A Nanobody Against a YolD-like Protein

The target was a YolD-like family protein from Oceanobacillus sp. J11TS1.

Target sequence: MEIRDRGTMKWTSLMLPEQVELLRKMREERDRKEKPILDEQQIEENGFQLMMAHKDNLYVEIKHYKDYDFHFYQGYIDRINYQDKYINAVEKLGDNDFIRIKFDDILDVSIL

Starting nanobody, numbered sequentially along the chain: EVQLVESGGGLVQAGGSLRLSCVASGIGVRMDAAAWYRQPPGNERDWVATIFYNLIKYADSVKGRFTVSRDNAKNTLYLQMNSLEPEDTATYYCWDFELKIWGQGTLVTVSS

A model of the two together, with the target as the first chain:
Amino acid sequence: MEIRDRGTMKWTSLMLPEQVELLRKMREERDRKEKPILDEQQIEENGFQLMMAHKDNLYVEIKHYKDYDFHFYQGYIDRINYQDKYINAVEKLGDNDFIRIKFDDILDVSIL
Amino acid sequence: EVQLVESGGGLVQAGGSLRLSCVASGIGVRMDAAAWYRQPPGNERDWVATIFYNLIKYADSVKGRFTVSRDNAKNTLYLQMNSLEPEDTATYYCWDFELKIWGQGTLVTVSS
């Protein structure tokens, strides 16, 4: 039971579950960010950085778009799949746990 | 079977110039993504420069002194090295990112 339904509750505890969910959704929509459109030069730069980092096992920071927001991942490039257009990145070389990022969601790649 | 062959190395005095060549043996080989690396005596192989489609990038230590170019008709990658310093002494290697192969290297010695 999230909140009691009686009006004698503390003022902060009287919100209905539906009201709480609506406020959460309104905050999420307010904070949404548009997906940037990259020009061809930036796309080529990102491809270059990914290729070099993968070849030389360089530590990178990847800025990527996910769920209407920008996210940053720091790690190594484990795999580049040019056919299916994604990368797998890991926190440490040799890790089995990875994240997958589509090429189209990559905004910037910086070698650290 | 495709091979990369570097040439043009030799002994040169500080302040001098050399032009290295990397020839890909094989009909239809393109060097769209290729790099120069160098290995100083007793050290690891270091990145020097990369050509990546329309991009050319250089290590900070060689910017302004070295120039990469490509002749697609000859399947040849070039490295023009000017204002050579003793610290440029190394075996220079060519790498092709698509073929994932190294050349055998060409030795450059820069004397004081």

All structures and effects on binding described here were computed rather than measured, and are best read as informed estimates.

Round 1 introduced L55R into CDR2 of the starting nanobody, the first template, and was predicted to destabilize the complex severely. The leucine had rested against target residues E44, E45 and F48. Arginine might seem a natural partner for two glutamates, but the variant could not be placed reliably, suggesting that a snug nonpolar fit mattered more here than complementary charge.

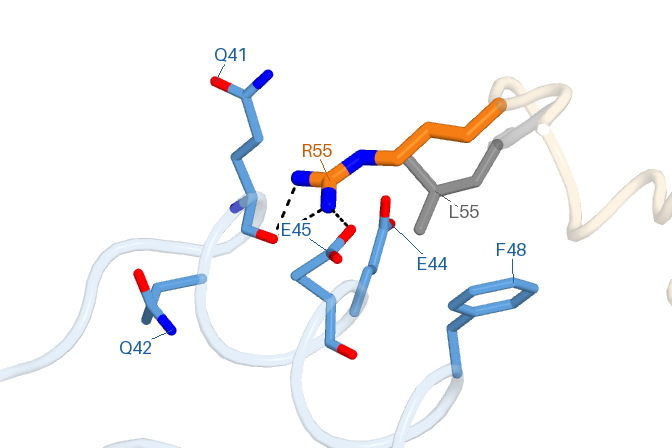
L55R near target E44, E45 and F48, with the old side chain gray, the new one orange and target residues blue. Here and below, any dashes link polar atoms that lie close in one sampled model; the text goes by what most predictions agree on, which may be fewer bonds.

Round 2 combined T50S, Y53R and L55H in CDR2, and a large loss of stability was predicted. The binder's T50 had lain against target F48 and M52, while its Y53 only grazed E44. No dependable pose emerged. Removing the threonine methyl group and making position 55 more polar may both have weakened the cover over F48.

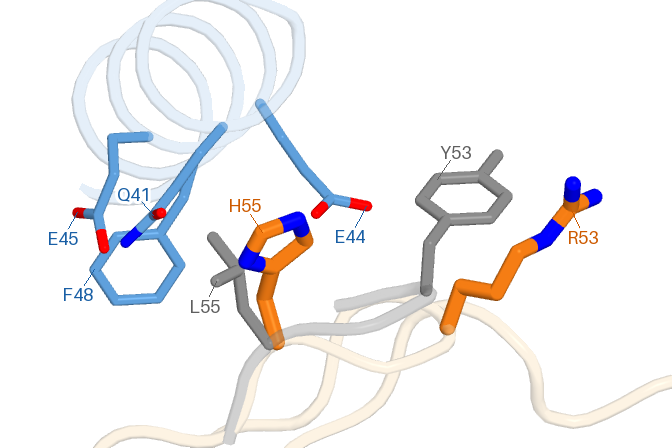
L55H and Y53R, overlaid on the template's pose, near target E44, E45 and F48.

In round 3, Y53K, N54A, L55M and F97L were together predicted to destabilize the complex greatly. The binder's N54 had made backbone and side-chain hydrogen bonds with target E44, and alanine cannot supply the latter. F97, in CDR3, had covered target M51, M52 and K55, a span that leucine might not fill. The variant's placement was too uncertain to test either explanation.

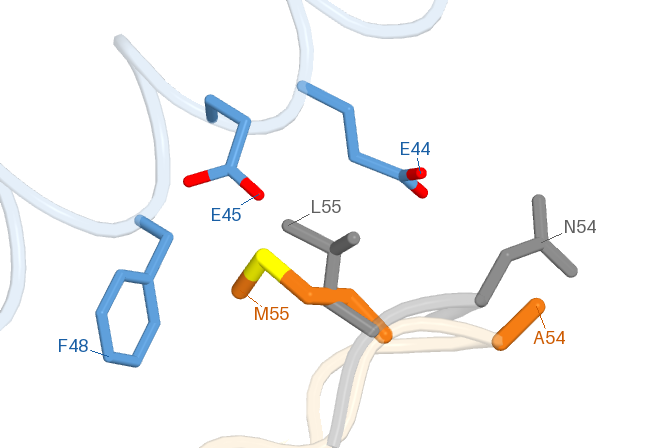
L55M and N54A, superimposed on the template's pose, beside target E44, E45 and F48.

Round 4 tried T50I, F52W, L55K and K57W, again with a sharp predicted fall in stability. The binder's F52 had fitted against target E44, G47, F48 and M51, where tryptophan may have been too bulky. K57 had touched target F48 and formed a salt bridge with E45, a pairing that tryptophan cannot make. No trustworthy arrangement was found.

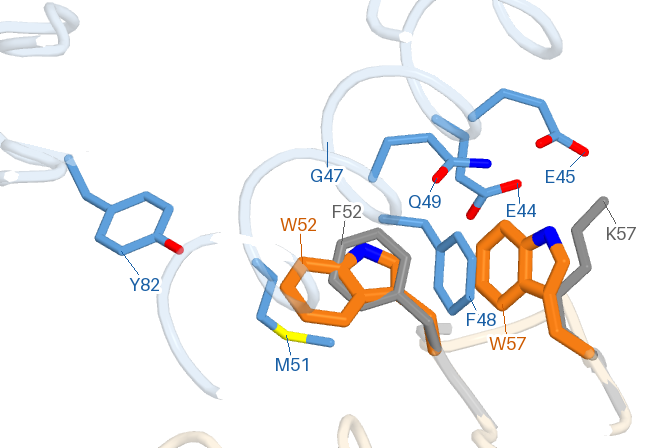
F52W and K57W, laid onto the template's pose, near target E44, E45, G47, F48 and M51.

The mutations of round 5, T50N, N54S, L55I and F97V, were predicted to leave the complex far less stable. Its geometry was unresolved, and no single mutation could be blamed. Valine has much less reach than phenylalanine toward target M51, M52 and K55, and asparagine would have brought a polar amide beside F48 and M52.

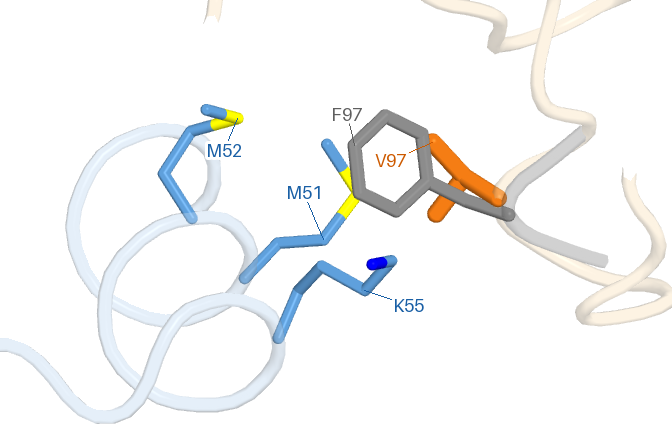
F97V, overlaid on the template's pose, with target M51, M52 and K55.

Round 6 brought together Y53F, N54R, W95Y and F97Y, and strong destabilization was predicted. The binder's W95 and F97 had both leaned on target K55, as aromatic rings often do on lysine. Tyrosines kept that aromatic character but changed the shapes and added hydroxyls, while arginine may have been too long to reproduce the bonds to E44. The binding mode remained undefined.

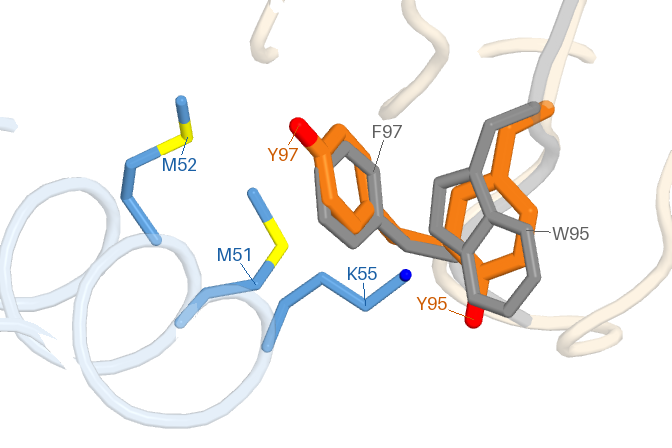
F97Y and W95Y beside target M51, M52 and K55.

With A33Y, F52D and N54T, round 7 was also predicted to destabilize the complex heavily, and it yielded no credible pose. The binder's A33, in CDR1, had touched target M51, and tyrosine may have crowded that spot. Aspartate at 52 replaced a well-packed ring with a negative charge near target E44, a plausible source of repulsion.

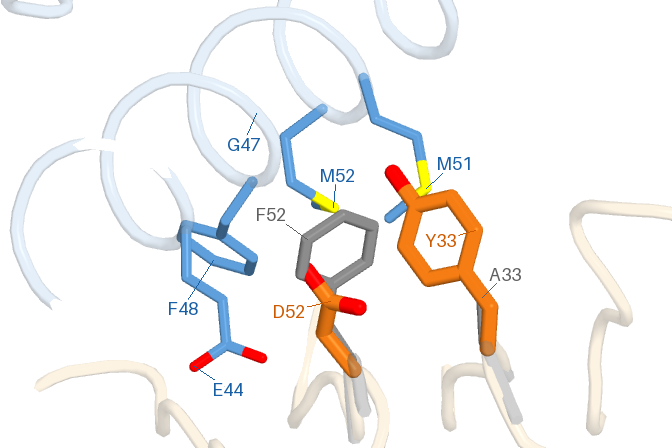
F52D and A33Y, superimposed on the template's pose, near target E44, G47, F48 and M51.

Round 8 tested N54S alone, which was predicted to stabilize the complex. Serine kept both hydrogen bonds to target E44 while giving up the asparagine's packing against it. A short hydroxyl side chain apparently sufficed, although the contacts did not explain why it was preferred. The loss in round 5 therefore probably arose from the accompanying mutations. This variant became the template.

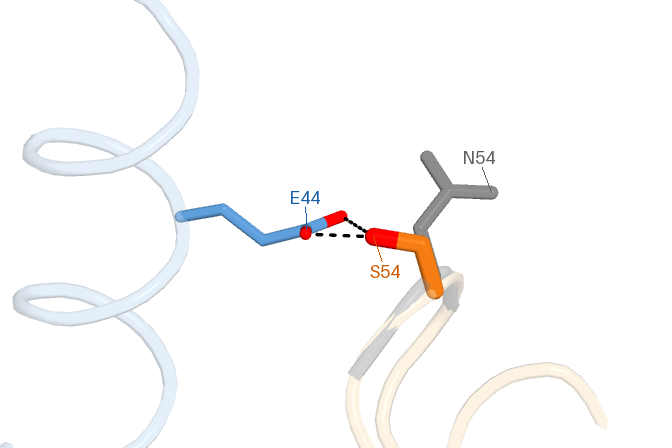
N54S beside target E44.

Round 9 added Y53N, S54W and L55R, for a steep predicted decline in stability and no reliable placement. Tryptophan removed the small hydroxyl that had bonded to target E44, and L55R had already been unfavorable by itself in round 1.

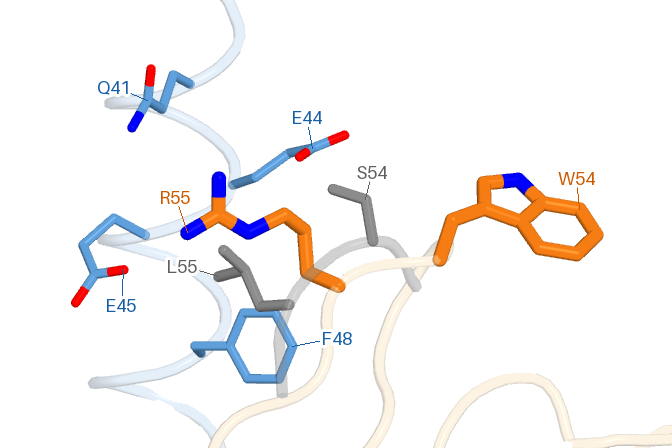
L55R and S54W near target E44, E45 and F48.

In round 10, Y53L, S54T and L55F were predicted to destabilize the complex markedly. Threonine retained a hydroxyl for target E44 and phenylalanine remained nonpolar, yet the pose became uncertain. The extra bulk may have been hard to accommodate beside E44, E45 and F48, suggesting that shape counted as well as chemical class.

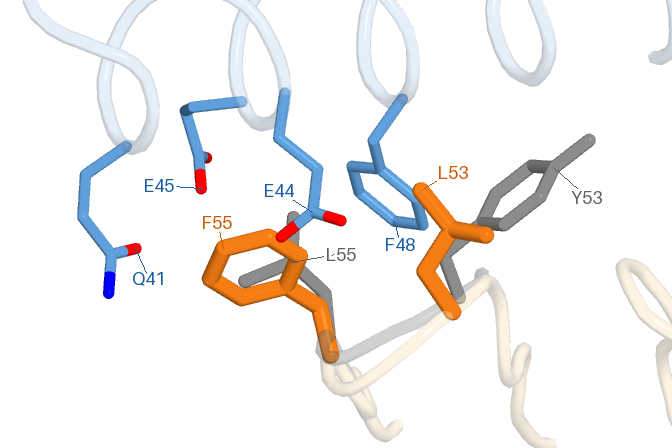
L55F and Y53L, laid onto the template's pose, near target E44, E45 and F48.

Round 11 made T50A, F52L and Y53F, and the predicted complex was much less stable, with no well-defined orientation. The first two mutations shrank binder side chains that had covered target F48, M51 and M52, probably leaving that hydrophobic patch poorly filled.

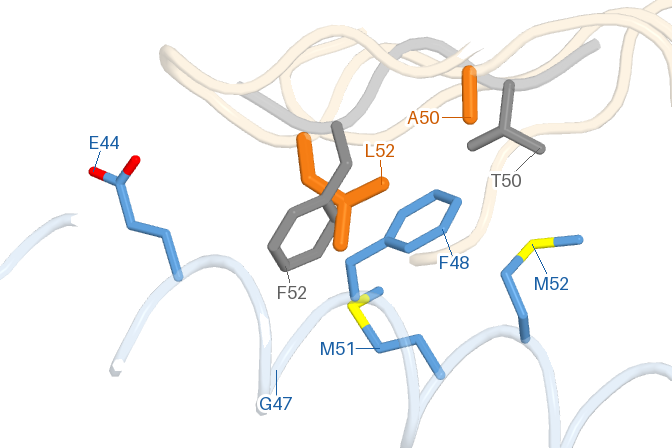
F52L and T50A beside target G47, F48, M51 and M52.

Round 12 combined A33M, A34I, T50I and E98Q, which were predicted to stabilize the complex. The template's A33 made only marginal contact with target M51, whereas methionine packed against it and reached Y82. I50 kept the contacts with target F48 and M52, now with a wholly nonpolar side chain. Neither position 34 nor 98 touched the target consistently, and the binder's framework residue Y37 lost its hydrogen bond and packing with target D56. Better hydrophobic cover may have outweighed that loss, though no mutation was isolated. All four were carried forward.

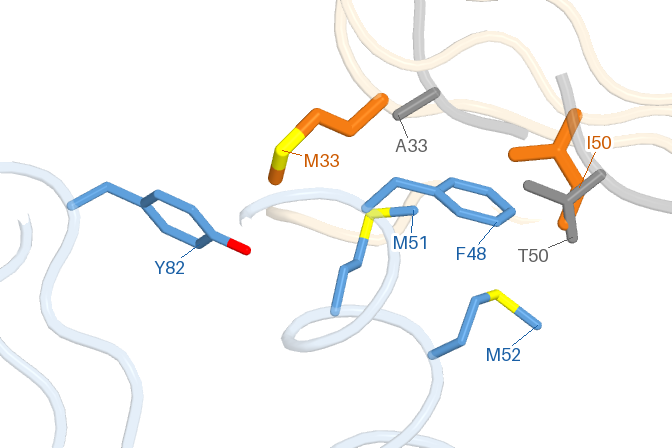
T50I and A33M with target F48, M51, M52 and Y82.

For round 13, M33Y, K57H, W95Q and F97M, the prediction was severe destabilization. The variant had no convincing pose. It had exchanged the flexible methionine beside target M51 and Y82 for a rigid ring, given up the lysine paired with E45, and removed both aromatic rings from K55. Any of these could have contributed.

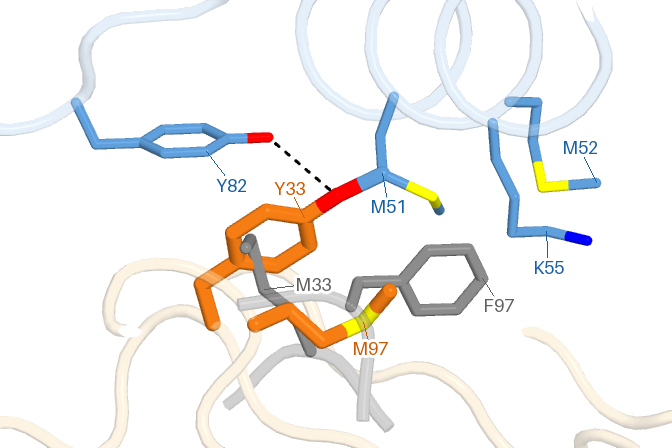
F97M and M33Y near target M51, M52, K55 and Y82.

Round 14 introduced G28T, F52Y and K100E, and a more stable complex was predicted. Tyrosine preserved the ring's contacts with target E44, G47, F48 and M51. Binder position 28 still had no steady contact, and position 100 only brushed target H54 before and after. The contacts thus left the gain unexplained, but all three mutations entered the template.

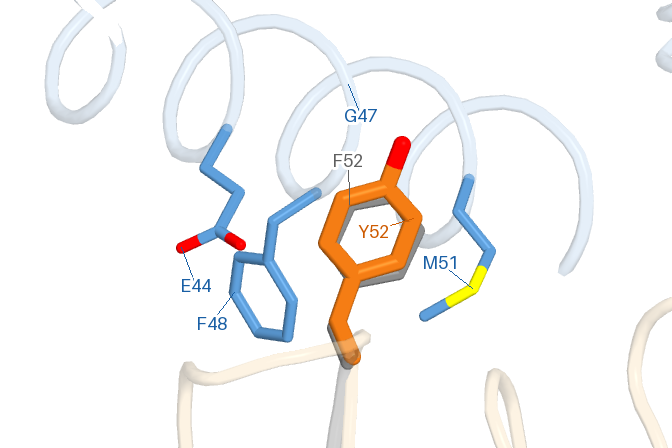
F52Y against target E44, G47, F48 and M51.

In round 15, the single mutation I50Q was predicted to destabilize the complex substantially. Glutamine still touched target F48 and M52 and also reached M51. The binder's Y37 regained its hydrogen bond to target D56, while F97 lost contact with M52. Burying an amide among nonpolar side chains probably cost more than the added contacts returned, and I50 was retained.

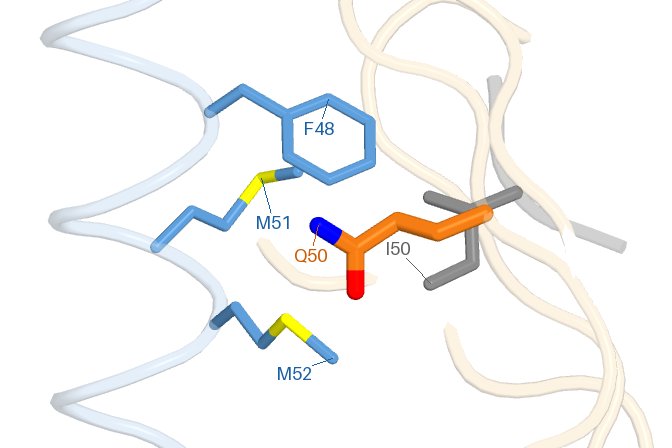
I50Q among target F48, M51 and M52.

Round 16 tested F97L alone, and a large drop in stability was predicted. Leucine held on to target M51 but lost M52 and K55. The binder's M33 and Y52 also lost M51, and I50 shifted from M52 to M51, while Q98 gained contact with target Y82. The phenylalanine ring appeared to support the packing of its neighbors as well as its own, and it was kept.

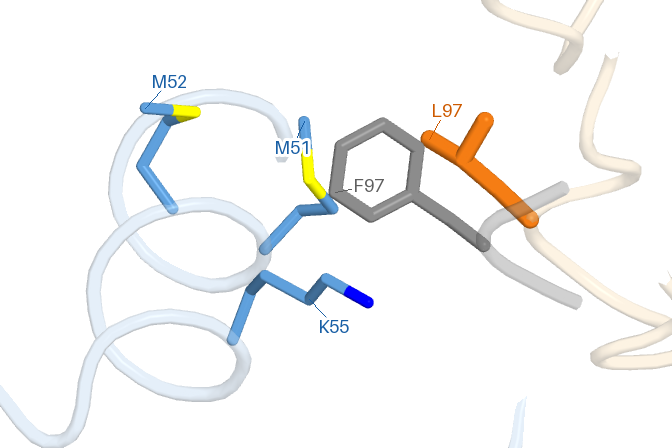
F97L beside target M51, M52 and K55.

The best design was the template from round 14, carrying G28T, A33M, A34I, T50I, F52Y, N54S, E98Q and K100E. It was predicted to form a far more stable complex than the starting nanobody, although its modelled interface was only moderately certain.

Final sequence: EVQLVESGGGLVQAGGSLRLSCVASGITVRMDMIAWYRQPPGNERDWVAIIYYSLIKYADSVKGRFTVSRDNAKNTLYLQMNSLEPEDTATYYCWDFQLEIWGQGTLVTVSS

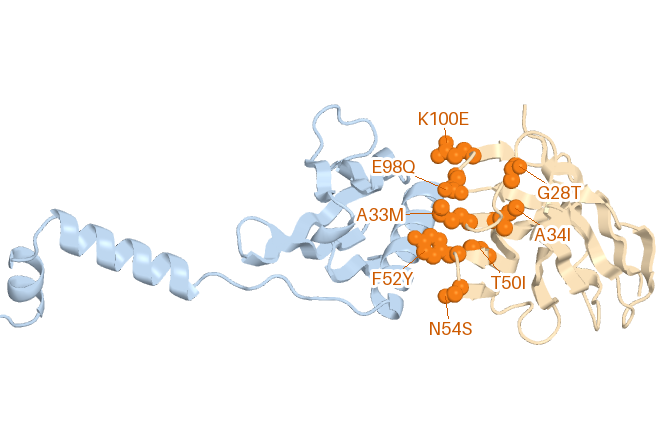
The whole final complex, with the target pale blue, the binder pale orange and side chains that differ from the start as orange spheres.

Overall, the predictions favored close hydrophobic cover of the target's helical F48, M51 and M52, with polar partners alongside. On the binder, this meant methionine at 33 reaching M51 and Y82, isoleucine at 50 against F48 and M52, and tyrosine or phenylalanine at 52 lying over G47 and its neighbors. Phenylalanine at 97 spanned the two methionines and K55, with W95 also against that lysine. Toward the target's acidic residues, the favored arrangement was serine at 54 hydrogen-bonded to E44, leucine at 55 packed against E44, and lysine at 57 paired with E45.

The clearest things to avoid, each predicted to be destabilizing on its own, were arginine at 55, glutamine at 50 and leucine at 97. Tyrosine at 33, large residues at 54, tryptophan or nonaromatic residues at 52, other substitutes for L55, and replacement of K57 or W95 were disfavored only in combinations, so those cautions were less certain.